Student: The target is an ArsR family bacterial regulatory protein from Akkermansia: MLAELAVFFKMLSEPVRLRLLSSICTEGEATVGELVERLQIQQSVASKHLKLLFESGFVGKKPDKGRTLYFLPDDTLCDLCGLAAEKIMSRATYYRELLDGAAPRSEGV

The starting nanobody is: QVQLVESGGGLVQAGGSLRLSCAASGLTSSLFHMAWFRRAPGKEREFVAAIDLFFDILYYADSVKGRFTISRDHAKNTVSLQMNSLRPEDTAVYYCAARSRFGSRRIVNDEYWDYWGQGTRVTVSA

Backbone model:
Amino acid sequence: MLAELAVFFKMLSEPVRLRLLSSICTEGEATVGELVERLQIQQSVASKHLKLLFESGFVGKKPDKGRTLYFLPDDTLCDLCGLAAEKIMSRATYYRELLDGAAPRSEGV
Amino acid sequence: QVQLVESGGGLVQAGGSLRLSCAASGLTSSLFHMAWFRRAPGKEREFVAAIDLFFDILYYADSVKGRFTISRDHAKNTVSLQMNSLRPEDTAVYYCAARSRFGSRRIVNDEYWDYWGQGTRVTVSA
Repeated sequence: MLAELAVFFKMLSEPVRLRLLSSICTEGEATVGELVERLQIQQSVASKHLKLLFESGFVGKKPDKGRTLYFLPDDTLCDLCGLAAEKIMSRATYYRELLDGAAPRSEGV
Repeated sequence: QVQLVESGGGLVQAGGSLRLSCAASGLTSSLFHMAWFRRAPGKEREFVAAIDLFFDILYYADSVKGRFTISRDHAKNTVSLQMNSLRPEDTAVYYCAARSRFGSRRIVNDEYWDYWGQGTRVTVSA
């Protein structure tokens, strides 16, 4: 179980995959073309990472009018990424306030 | 908690340009997305553009791609919409919107957004 958890987080450690997941979370679903445009990356890069995400069970895919729509099966990954992002933002706010000499109001570090 | 104030609206001739700004104040460190919507007379409010403030991802409606650019200024807590090659059909009240949590809803949906400004009017004359 611990090794499986480590592999799970390793899939999430790639910035391109995080941006792909975030965009799919935000829209609910997306085609490769939409993701390429939004992220401003090469289609080969997007397709490579989407294939990895699909094969690992992180995203699903379905046909739509001759295109492939990628989607998230449930809200779990979106919620996890959101919690991590909120923690990082909370920590950055805390350190900025310390450098400015203001006492932080939150417990986030 | 978060207040949004739009500015930069006005009257412009077709083919012209206009820059809208949205100043955010209050608990802005919790914002994940900001967006522009618009409502033309007699129509429903529609999505124009959005920016993911954390992942740095930009979204545009098909009708404005290549003409409008959304951007942000971290130092001023502002998000701007540069509108070029304006057309009469771009005439609308433009609204700034913001969302304070990460989510899995479509950003074109009004219910996705937690905070709204009062709007700024843009009129594009033929």

Where do they meet?

Tutor: Mostly along the target's helices. Numbering each chain sequentially, binder F32 and F54 cover target A85 and M89, binder F55, I57 and Y59 lie around target R19, S23 and R38, and CDR3 reaches target T26 and E27. All structures and outcomes here are computed, not measured.

Student: What does F32E+F55A+G103F do? F32 touches target A85, E86 and M89, F55 rests on target L18, R19 and S22, and G103 grazes target C25 and T26.

Tutor: Predicted binding is reduced, and no reliable pose emerges. Losing aromatic packing may be responsible, though the mutations cannot be separated.

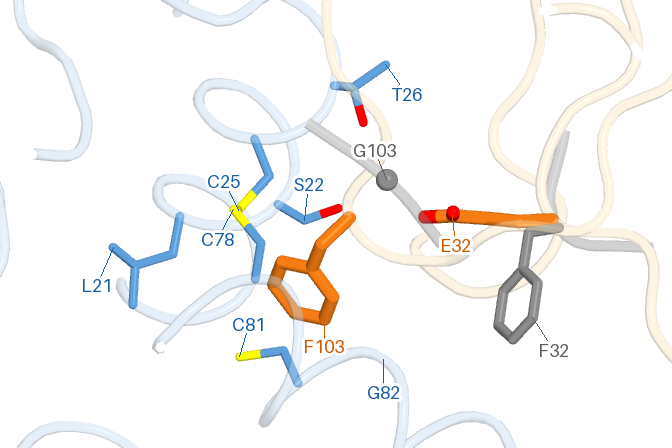
G103F and F32E overlaid on the earlier pose near target C25 and C78, with old side chains gray, new ones orange and target residues blue. Dashes in these pictures mark polar contacts in a single prediction; only those that persist from model to model count as bonds in the text.

Student: And H33L+D52T+S104F? H33 and D52 hydrogen-bond to target T26 and S22 respectively, while S104 touches target C78.

Tutor: This design is far inferior by the score, with uncertain placement. Lost hydrogen bonds or crowding at 104 could explain it.

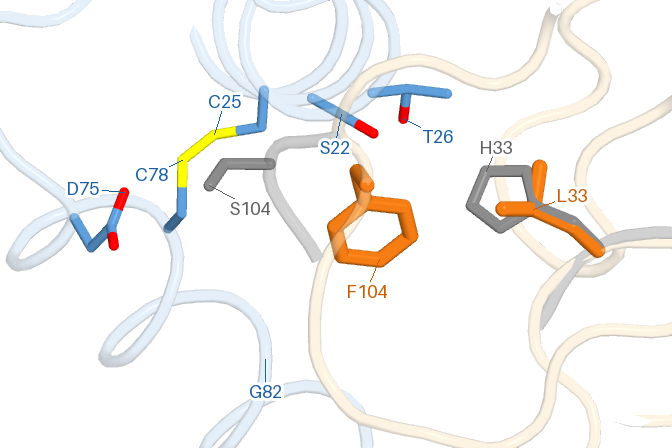
S104F and H33L overlaid on the earlier pose near target T26 and C78.

Student: F55L+G103F changes the ring beside target R19 and the glycine near target C25. What happens?

Tutor: Predicted binding falls sharply, and the pose is unresolved. Leucine may replace the ring poorly, or F103 may not fit.

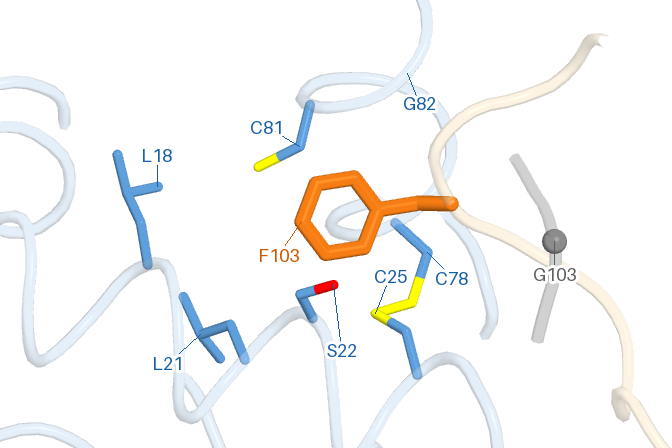
G103F near target C25, C78 and C81.

Student: What about S104G, removing the side chain against target C78?

Tutor: Predicted binding is essentially unchanged, so the start remains the running best. G104 brushes target T26, while binder F102 trades target S22, C25 and C78 for A85, perhaps an even exchange.

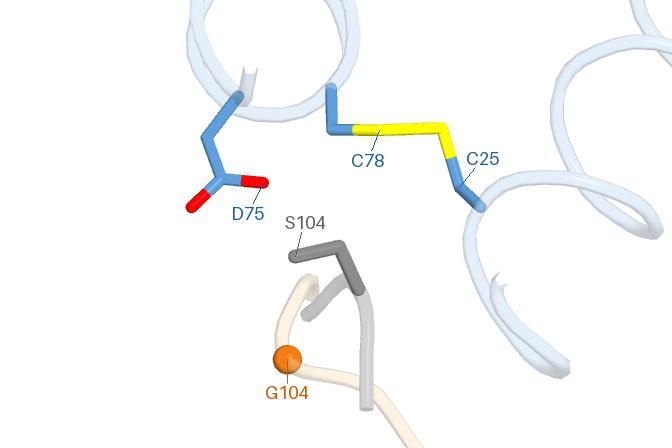
S104G near target C25, D75 and C78.

Student: And S29D+V108S? S29 grazes target M89 and T93, and V108 has no lasting contact.

Tutor: Predicted binding is improved, making this the running best. D29 forms a salt bridge with target R96. S108 makes no steady contact either, so the charge pair is the likelier cause.

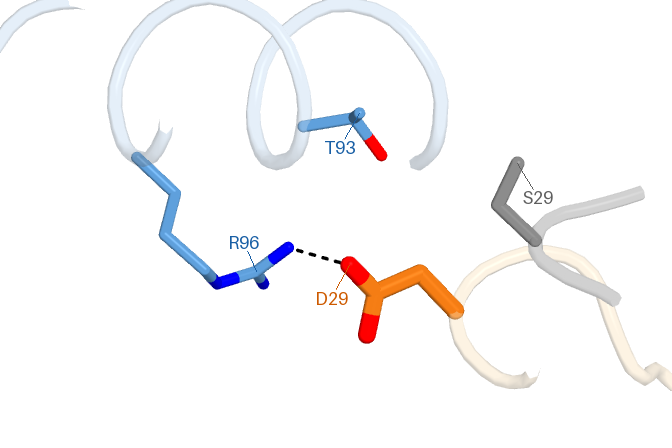
S29D beside target T93 and R96.

Student: What of F55A alone? F55 lies against target L18, R19 and S22, with a backbone hydrogen bond to R19.

Tutor: It is expected to reduce affinity greatly, and leaves no dependable pose. Alanine's methyl group probably cannot cover the surface that the ring buries.

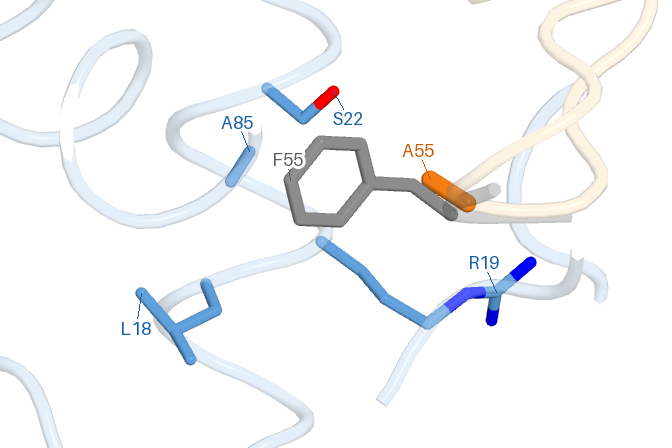
F55A beside target L18, R19 and S22.

Student: How does F32V+I57W+L58H fare? F32 sits by target M89, I57 contacts target R19, S22, S23, R38 and L39, and L58 pairs backbones with target R38.

Tutor: It is far inferior by the score and cannot be placed reliably. Tryptophan might crowd position 57, or valine might cover too little at 32.

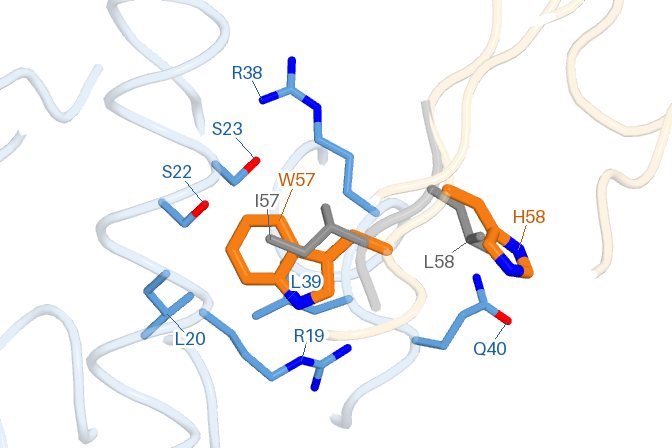
I57W and L58H overlaid on the earlier pose near target R38, L39 and Q40.

Student: And S104G on the running best, where S104 only skims target C25 and D75?

Tutor: Here it is superior by the score and is carried forward. G104 lightly touches target C25 and T26, binder F102 gains target C81, and the backbone of binder I107 hydrogen-bonds to target E27. Glycine may let CDR3 settle, though why it helps only now is unclear.

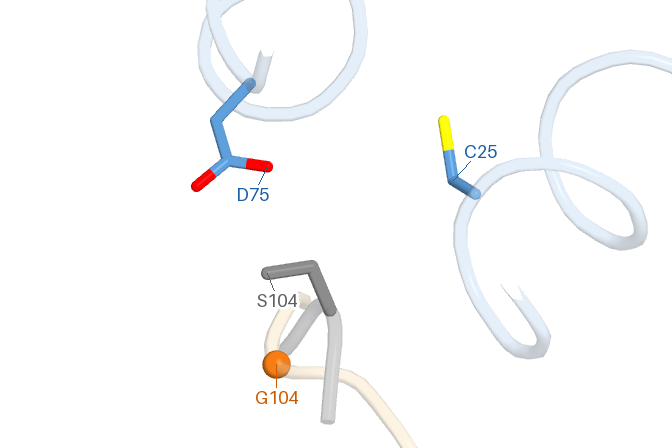
S104G near target C25 and D75.

Student: What about F32I+F55G+Y59F? F32 and F55 cover target M89 and R19 respectively. Y59 hydrogen-bonds to target S23 and leans on T26, E27 and R38.

Tutor: Predicted binding is greatly reduced, without a trustworthy pose. Two rings and a hydroxyl disappear together, and each loss could contribute.

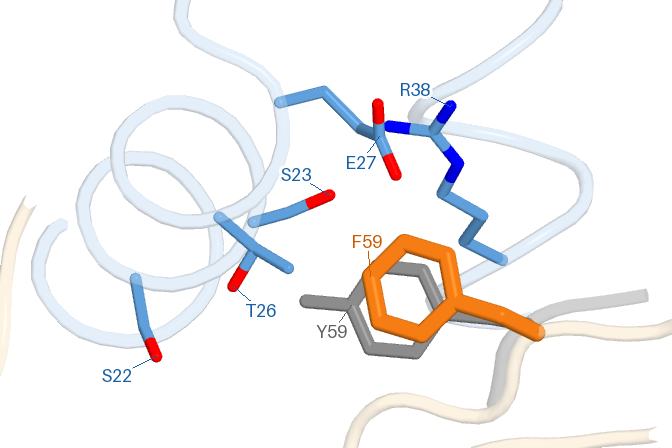
Y59F near target S23, T26 and R38.

Student: And F55N+F102N? F55 adjoins target L18, R19 and S22, and F102 touches target C81 and G82.

Tutor: Expected affinity drops steeply, again with no clear placement. Small polar amides are probably poor substitutes for hydrophobic rings here.

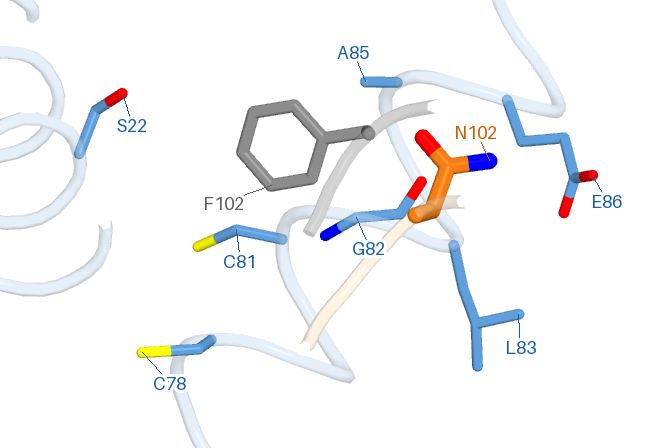
F102N near target C78, C81 and G82.

Student: What does D56G+R101V+R105G do? D56's backbone bonds to target R19, R101 grazes target E86, and R105 grazes target C25 and T26.

Tutor: It is far inferior by the score. The replacements make only glancing contact, and binder L58 and Y59 lose their hydrogen bonds to target R38 and S23. The glycines may loosen the loops.

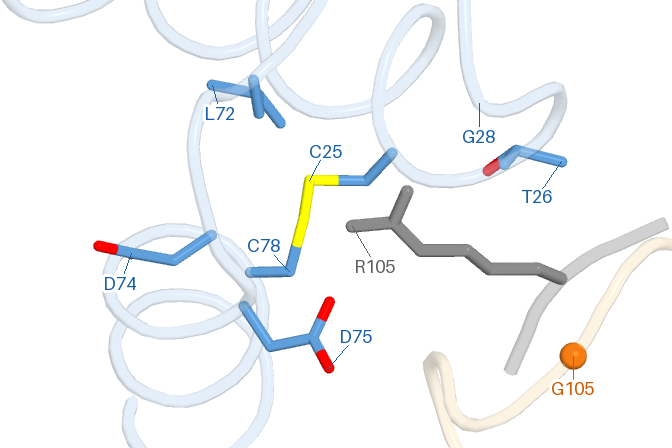
R105G near target C25, T26 and D75.

Student: And D56R+I57V+R106Y? D56 has that backbone bond, I57 touches target R19, S23, R38 and L39, and R106 pairs backbones with target T26.

Tutor: This is expected to enhance affinity and becomes the running best. Both backbone bonds persist, V57 keeps target R38 and L39, and Y106 lies against target E27. Binder F55 gains target A85, and binder R105 gains target G28. The loops may fit better, but no single mutation can be credited.

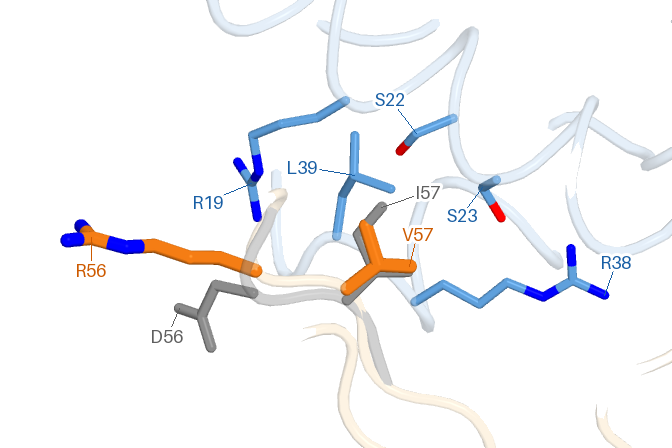
I57V and D56R near target R19, R38 and L39.

Student: D29S+G104S restores two serines. D29 pairs with target R96, and G104 brushes target C25 and T26. What follows?

Tutor: Predicted binding is reduced. S29 hydrogen-bonds to target T93, but the salt bridge goes, as do hydrogen bonds from binder Y59, Y106 and I107. That fits the earlier gains with aspartate and glycine.

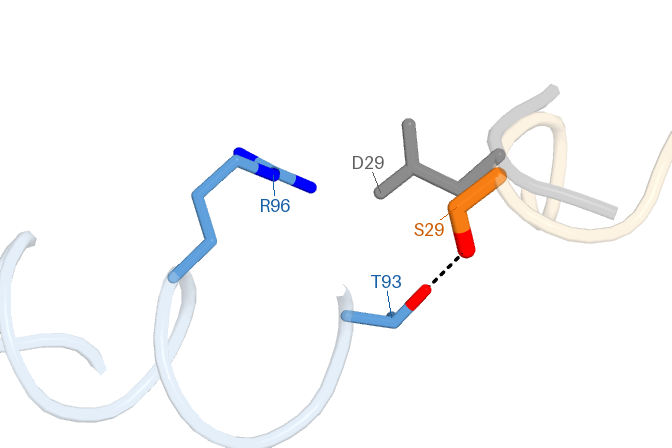
D29S beside target T93 and R96.

Student: What about Y59L? The tyrosine bonds to target S23 and contacts T26, E27 and R38.

Tutor: This mutation is expected to reduce affinity greatly. Of those partners, L59 keeps only R38. Leucine lacks both ring and hydroxyl, suggesting that hydrophobicity alone is insufficient.

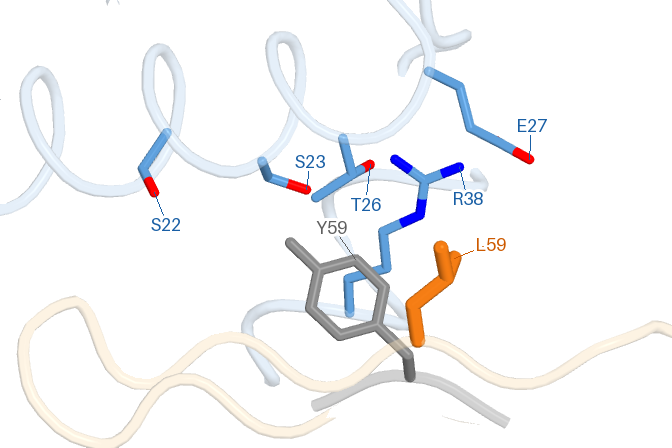
Y59L near target S23, T26, E27 and R38.

Student: And R56G+F102P+R105G? R56's backbone bonds to target R19, and F102 touches target G82. R105 now bonds to target C25's backbone, touches G28 and forms a salt bridge with D75.

Tutor: The design is far inferior by the score. G56 keeps its bond and P102 contacts target G82 and E86, but G105 merely skims target C25 and T26. Losing R105's interactions or constraining CDR3 with proline could be to blame.

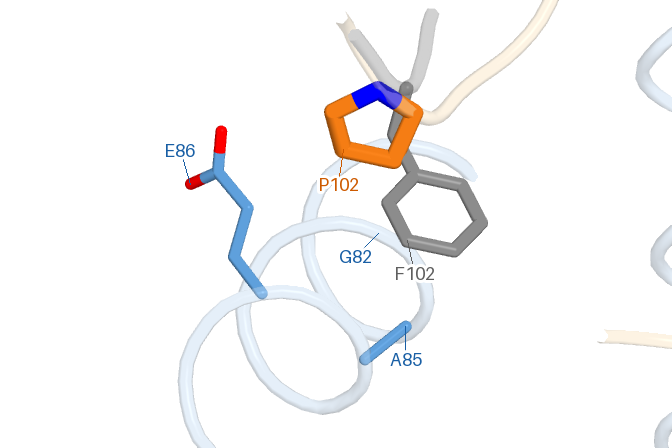
F102P near target G82, A85 and E86.

Student: How about V57W+Y59E+Y106S? V57 touches target R38 and L39, Y59 spans target S23, T26, E27 and R38, and Y106 meets target T26 and E27.

Tutor: Predicted binding is much reduced. W57 hydrogen-bonds to target S22 and packs nearby, E59 forms a salt bridge with target R38, and S106 retains only the backbone bond to target T26. The new contacts apparently cannot replace the two tyrosines.

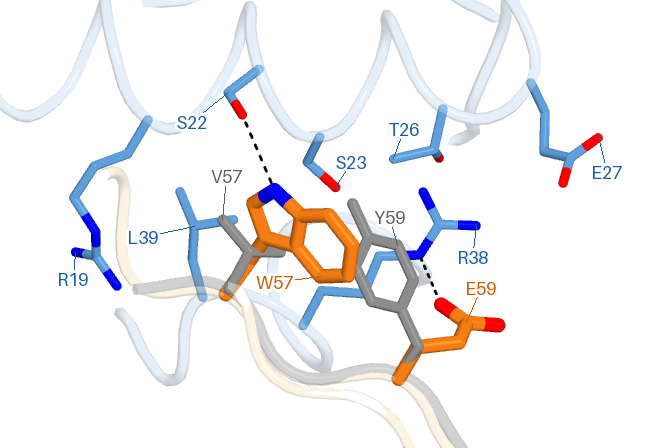
V57W and Y59E near target S22, S23 and R38.

Student: Which design is best overall?

Tutor: S29D+D56R+I57V+S104G+R106Y+V108S, which is far superior to the start by the score and has a confidently predicted interface: QVQLVESGGGLVQAGGSLRLSCAASGLTDSLFHMAWFRRAPGKEREFVAAIDLFFRVLYYADSVKGRFTISRDHAKNTVSLQMNSLRPEDTAVYYCAARSRFGGRYISNDEYWDYWGQGTRVTVSA

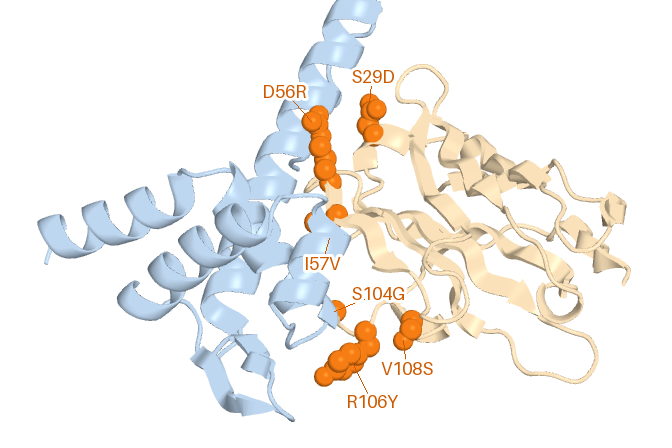
The final complex, with the target pale blue, the binder pale orange and mutated side chains as orange spheres.

Student: So what does this target want from a binder?

Tutor: The predictions favor aromatic residues in CDR2, most clearly F55 against target L18, R19 and S22, and Y59 bonding to target S23. Binder F32, F54 and F102 cover the helix around target G82 to M89, though none is tested alone.

Around these, they favor an acidic residue at 29 facing target R96 and, in that background, glycine at 104. R56, V57 and Y106 are supported as a group, and R105 facing target D75 more tentatively. They disfavor small or aliphatic replacements for the rings at 55 and 59, and the combinations tried with tryptophan at 57, phenylalanine at 103 or 104, or glycine at 56 and 105.